# Side-chain substitutions in a minibinder against KDJ68_07730

The target was the UPF0102 protein KDJ68_07730 from Hyphomicrobiales.

Target sequence: MTRAGDMRDESRQAAEGRGRTAEWKALALLVSKGYRPLARRWRCAAGELDLVVCRSRTLAFVEVKARADPDAAQAAITPRQQRRMATAAQVWLARNPAFAGYNMRFDAVFVVPRRLPRHLPDAFRP

Starting 70-residue binder: EEEEEEETEEELMKEFAEFIAKNGPSFLKILEEQMKEAKKSGDKEEYKILRNFYKLVKKFMEIYKKRKAQ

All structures and binding changes described here were predicted by computer, not measured.

## 1. N52->L and L56->A

Consider N52->L with L56->A in the binder's second helix, where N52 lay against the target's S32 and L56 against its V31. Relative to the starting design, predicted affinity was lowered. No reliable bound structure emerged. Alanine may have been too short to reach V31, but either substitution could have been responsible.

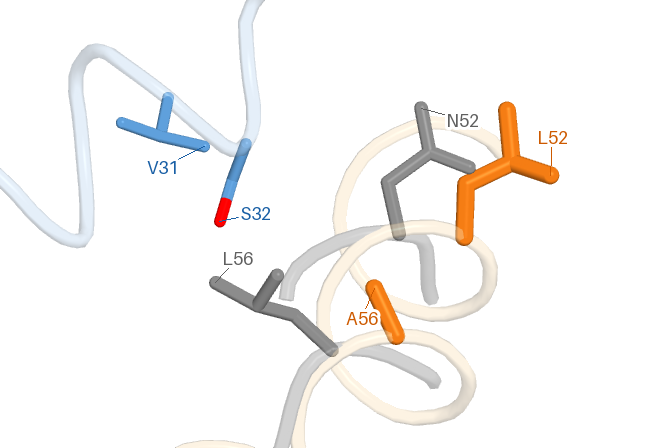
N52->L and L56->A laid onto the earlier pose near the target's V31 and S32, with old side chains gray, new ones orange and target residues blue. In every panel, a dashed line is a polar contact in that particular model; the text goes by what most predictions agree on, which may be fewer bonds.

## 2. E4->P

E4, in the binder's opening loop, had no consistent contact with the target. Modelled in complex, the E4->P mutant seemed about as strong a binder as the starting design. Proline made no lasting contact either, although binder L12 gained target L38 and binder L50 gained target L116. The starting design was kept.

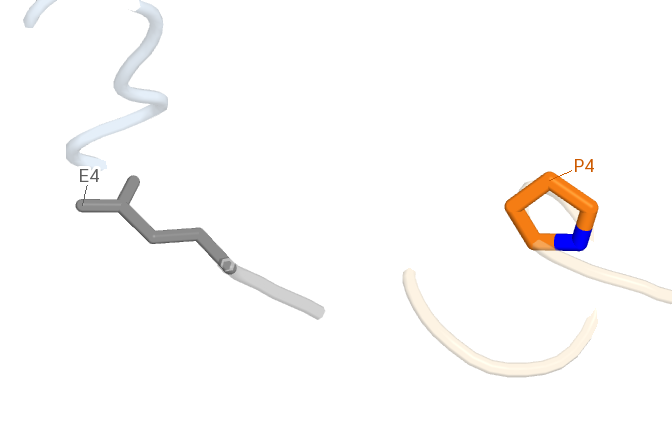
E4->P, with the old binder laid onto the new pose and no target residue near enough to draw.

## 3. L12->N

L12, in the binder's first helix, nestled among the target's W24, P37, A39 and R40. The L12->N substitution seemed to hurt predicted binding, and the mutant could not be placed with confidence. A polar amide probably suited this largely hydrophobic patch poorly.

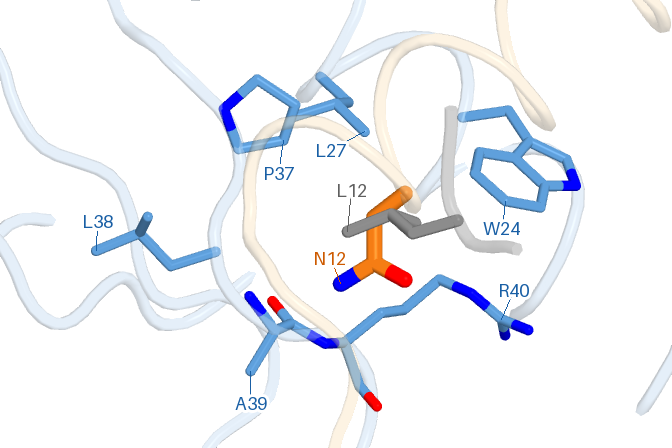
L12->N laid onto the earlier pose beside the target's W24, L27 and P37 to R40.

## 4. N52->Y

Introducing N52->Y, at the binder position resting on the target's S32, brought a decline in predicted binding. The binding geometry was uncertain. Tyrosine may have been too bulky here, which would also fit the earlier mutant carrying leucine, itself somewhat larger than asparagine.

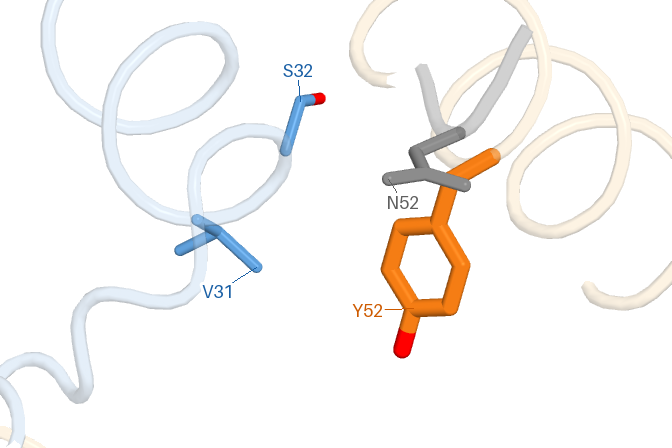
N52->Y laid onto the earlier pose near the target's V31 and S32.

## 5. I30->E

Next came I30->E in the binder's first helix, where isoleucine leaned on the target's L116. Computed affinity was raised, and this mutant became the best design so far. E30 only grazed the target's K25, so direct contacts explained little. A negative charge may have suited surroundings that included the target's positive K25, R114 and R115.

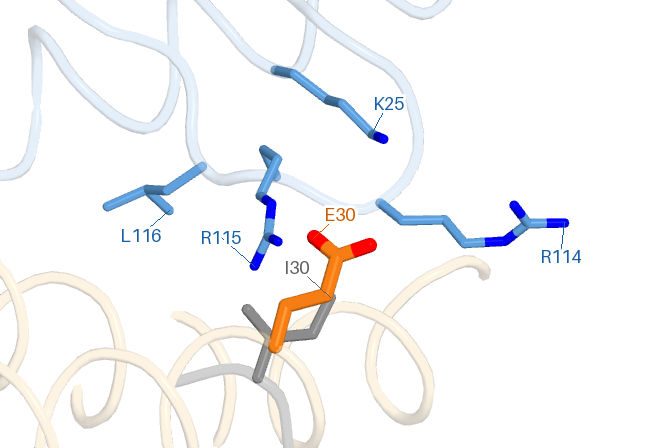
I30->E with the target's K25, R114, R115 and L116.

## 6. F53->T

In the best design so far, F53 of the binder's second helix rested on the target's A28. The modelled F53->T mutant appeared to bind about equally well and was not kept. Threonine hydrogen-bonded to target S32, while binder Q34 gained target R115 and binder F16 lost target V31. The aromatic ring seemed dispensable, perhaps because gains and losses balanced.

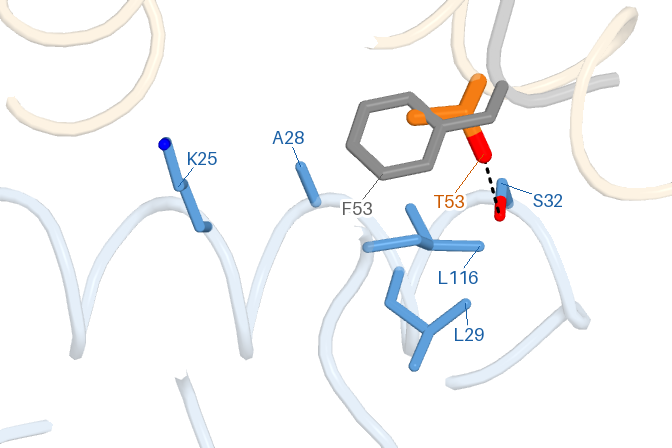
F53->T with the target's K25, A28, L29, S32 and L116.

## 7. Q34->D

Q34, in the binder's first helix, just brushed the target's R115 and L116. The Q34->D substitution seemed to do little to predicted binding and was set aside. Aspartate made similarly faint contact with both, and with target R114. It formed no salt bridge, so placing an acid near arginines was apparently not enough.

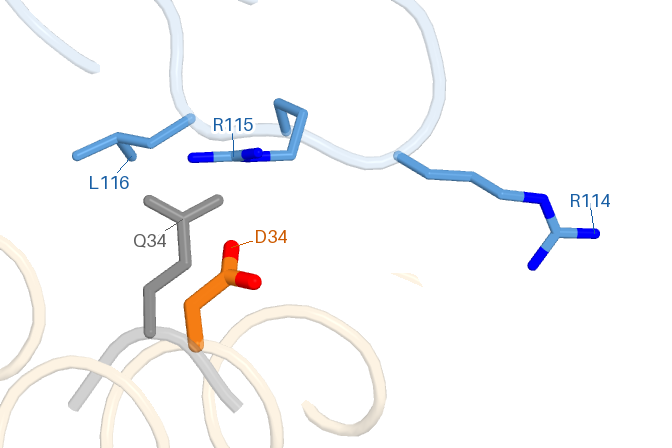
Q34->D with the target's R114, R115 and L116.

## 8. L12->Y and E15->Q

Binder L12 now touched the target's W24 and P37 through R40, while binder E15 lay against W24 and formed a salt bridge with R40. Introducing L12->Y with E15->Q produced a steep decline in predicted binding. No dependable complex was obtained. Tyrosine may have crowded the patch, and neutral glutamine could not keep the salt bridge, but the two effects were inseparable.

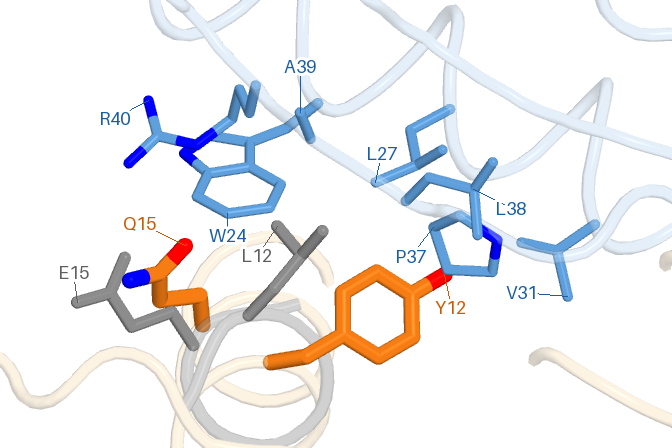
L12->Y and E15->Q laid onto the earlier pose beside the target's W24, L27, V31 and P37 to R40.

## 9. E15->Y and E30->F

Consider E15->Y with E30->F, replacing the binder glutamate that met the target's W24 and R40 and the one that skimmed its K25. Against the best design so far, predicted affinity was greatly lowered, and the mutant's placement was unresolved. Losing two acids beside positive target residues was a plausible cause, as was the added bulk.

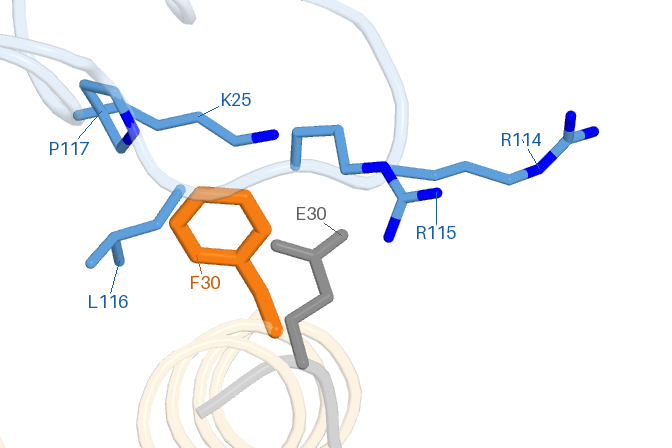
E30->F laid onto the earlier pose near the target's K25 and R114 to P117.

## 10. L12->F and F27->D

L12->F altered the binder's contact with target W24 and P37 through R40, while F27->D replaced a first-helix ring lying against target K25. This mutant was modelled as a weaker binder, without a trustworthy bound arrangement. A ring at position 12 may again have been too large, or aspartate may have given up useful packing along the lysine's hydrocarbon chain.

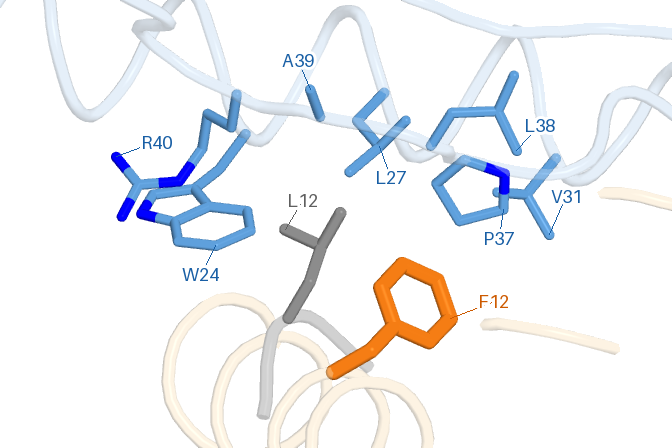
L12->F laid onto the earlier pose beside the target's W24, L27, V31 and P37 to R40.

## 11. F16->S

F16, in the binder's first helix, covered W24, L27, A28 and V31 on a target helix. The F16->S substitution appeared to harm computed binding and left the pose in doubt. Small, polar serine presumably could not cover that hydrophobic surface.

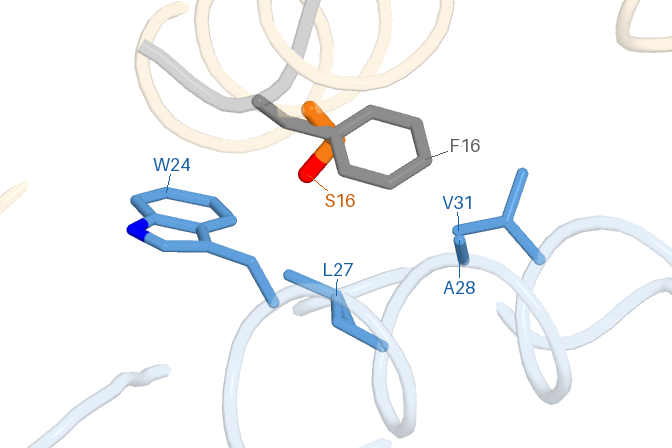
F16->S with the target's W24, L27, A28 and V31.

## 12. E7->D

E7, in the binder's opening loop, formed a salt bridge with the target's R40. With E7->D introduced, predicted binding declined. Aspartate held no stable contact, and binder E6 lost its hydrogen bond and packing with target W42, although binder Q34 gained target R115. The charge was unchanged, so being one carbon shorter probably cost the bridge and unsettled the loop.

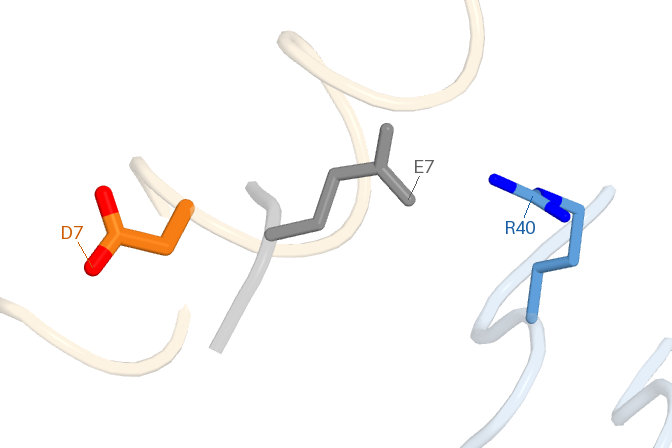
E7->D with the target's R40.

## 13. E5->G and L12->I

E5->G replaced a binder loop residue with no regular target contact, and L12->I reshaped the side chain touching target W24 and P37 through R40. Predicted affinity rose, and both substitutions joined I30->E in the best design so far.

G5 also stayed clear of the target. I12 kept target P37, A39 and R40 but not W24 or L38, and binder Q34 gained target R115. Isoleucine's branching may have fitted better, or glycine may have freed the loop, but neither was tested alone.

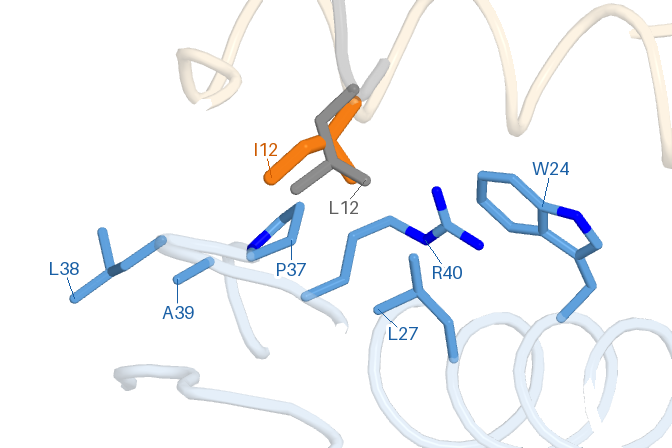
L12->I with the target's W24, L27 and P37 to R40.

## 14. L56->V

L56, in the binder's second helix, contacted the target's V31 and S32. In the modelled complex, the L56->V mutant seemed much the same in binding strength. Valine retained both contacts, suggesting that a slightly smaller hydrophobic side chain sufficed. Leucine was kept.

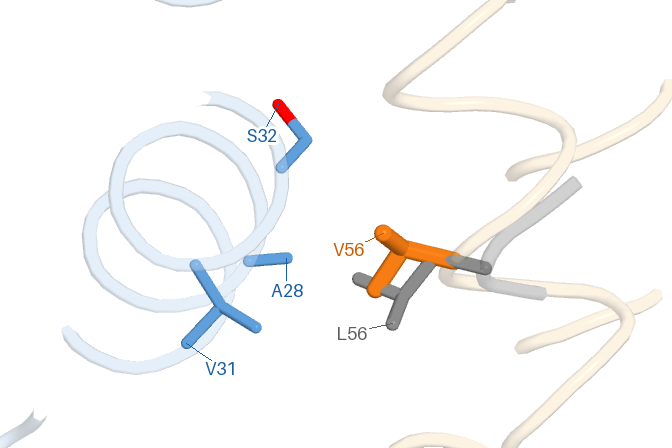
L56->V with the target's A28, V31 and S32.

## 15. L50->Y

L50, also in the binder's second helix, sat against L116 in a target loop. The L50->Y substitution seemed to help predicted binding and was carried forward.

Tyrosine still met target L116. Binder L31 gained that contact too, while binder F53 traded it for target S32. Binder Q34 lost its packing on target R115 and its hydrogen bond to the L116 backbone. The broader ring may have seated the loop better, though these mixed shifts left the cause unclear.

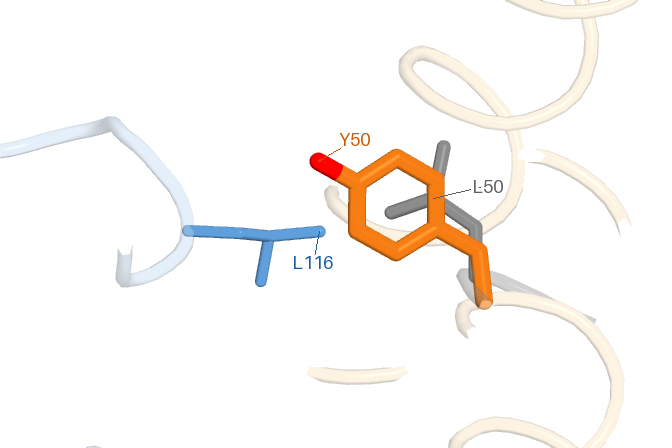
L50->Y with the target's L116.

## 16. F53->V

By now binder F53 spanned the target's A28, L29 and S32. Introducing F53->V gave an improvement in predicted binding, and it was kept.

Valine touched only target L29. Binder F27 gained target A28, binder E30 formed a salt bridge with target K25, and binder Q34 hydrogen-bonded to the backbone of target R114. Binder F16 lost target V31, and binder I49 lost target K33. Removing bulk may have let neighbouring residues settle. Similarly sized threonine had brought no predicted gain, perhaps because it was polar or because it was tried in an earlier design.

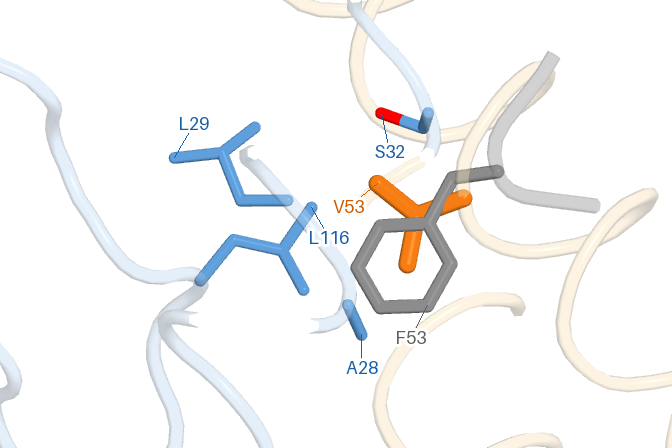
F53->V with the target's A28, L29, S32 and L116.

## What this target wants from a binder

The best design overall carried E5->G, L12->I, I30->E, L50->Y and F53->V. It had a confidently modelled interface and was predicted to bind far better than the starting design.

Final binder: EEEEGEETEEEIMKEFAEFIAKNGPSFLKELEEQMKEAKKSGDKEEYKIYRNVYKLVKKFMEIYKKRKAQ

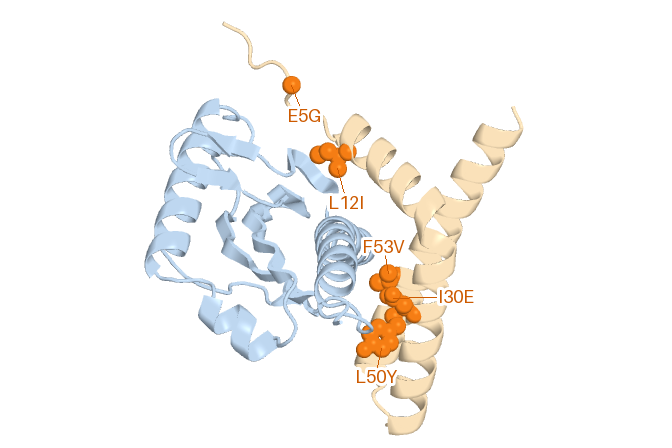
The final complex, with the target pale blue, the binder pale orange and side chains differing from the start as orange spheres.

The predictions favored a hydrophobic core on the binder's first helix: a medium aliphatic side chain at 12 against target P37, A39 and R40, and a large nonpolar one at 16 against target W24, L27 and A28. Binder M13, F19 and F27 extended this surface, though none was tested alone. On the second helix, they favored tyrosine at 50 against target L116, compact valine at 53 against target L29, and leucine or valine at 56 against target V31 and S32.

Around this core, the models favored glutamates reaching positive target residues: binder E7 and E15 to R40, and binder E30 to K25. The final model also paired binder E3, E9 and E46 with target R95, R36 and R118, respectively.

The predictions argued against asparagine at binder position 12, serine at 16, the shorter acid at 7 and tyrosine at 52. Aromatic rings at 12 and loss of the charge at 15 also looked worth avoiding, although that evidence came only from double mutants.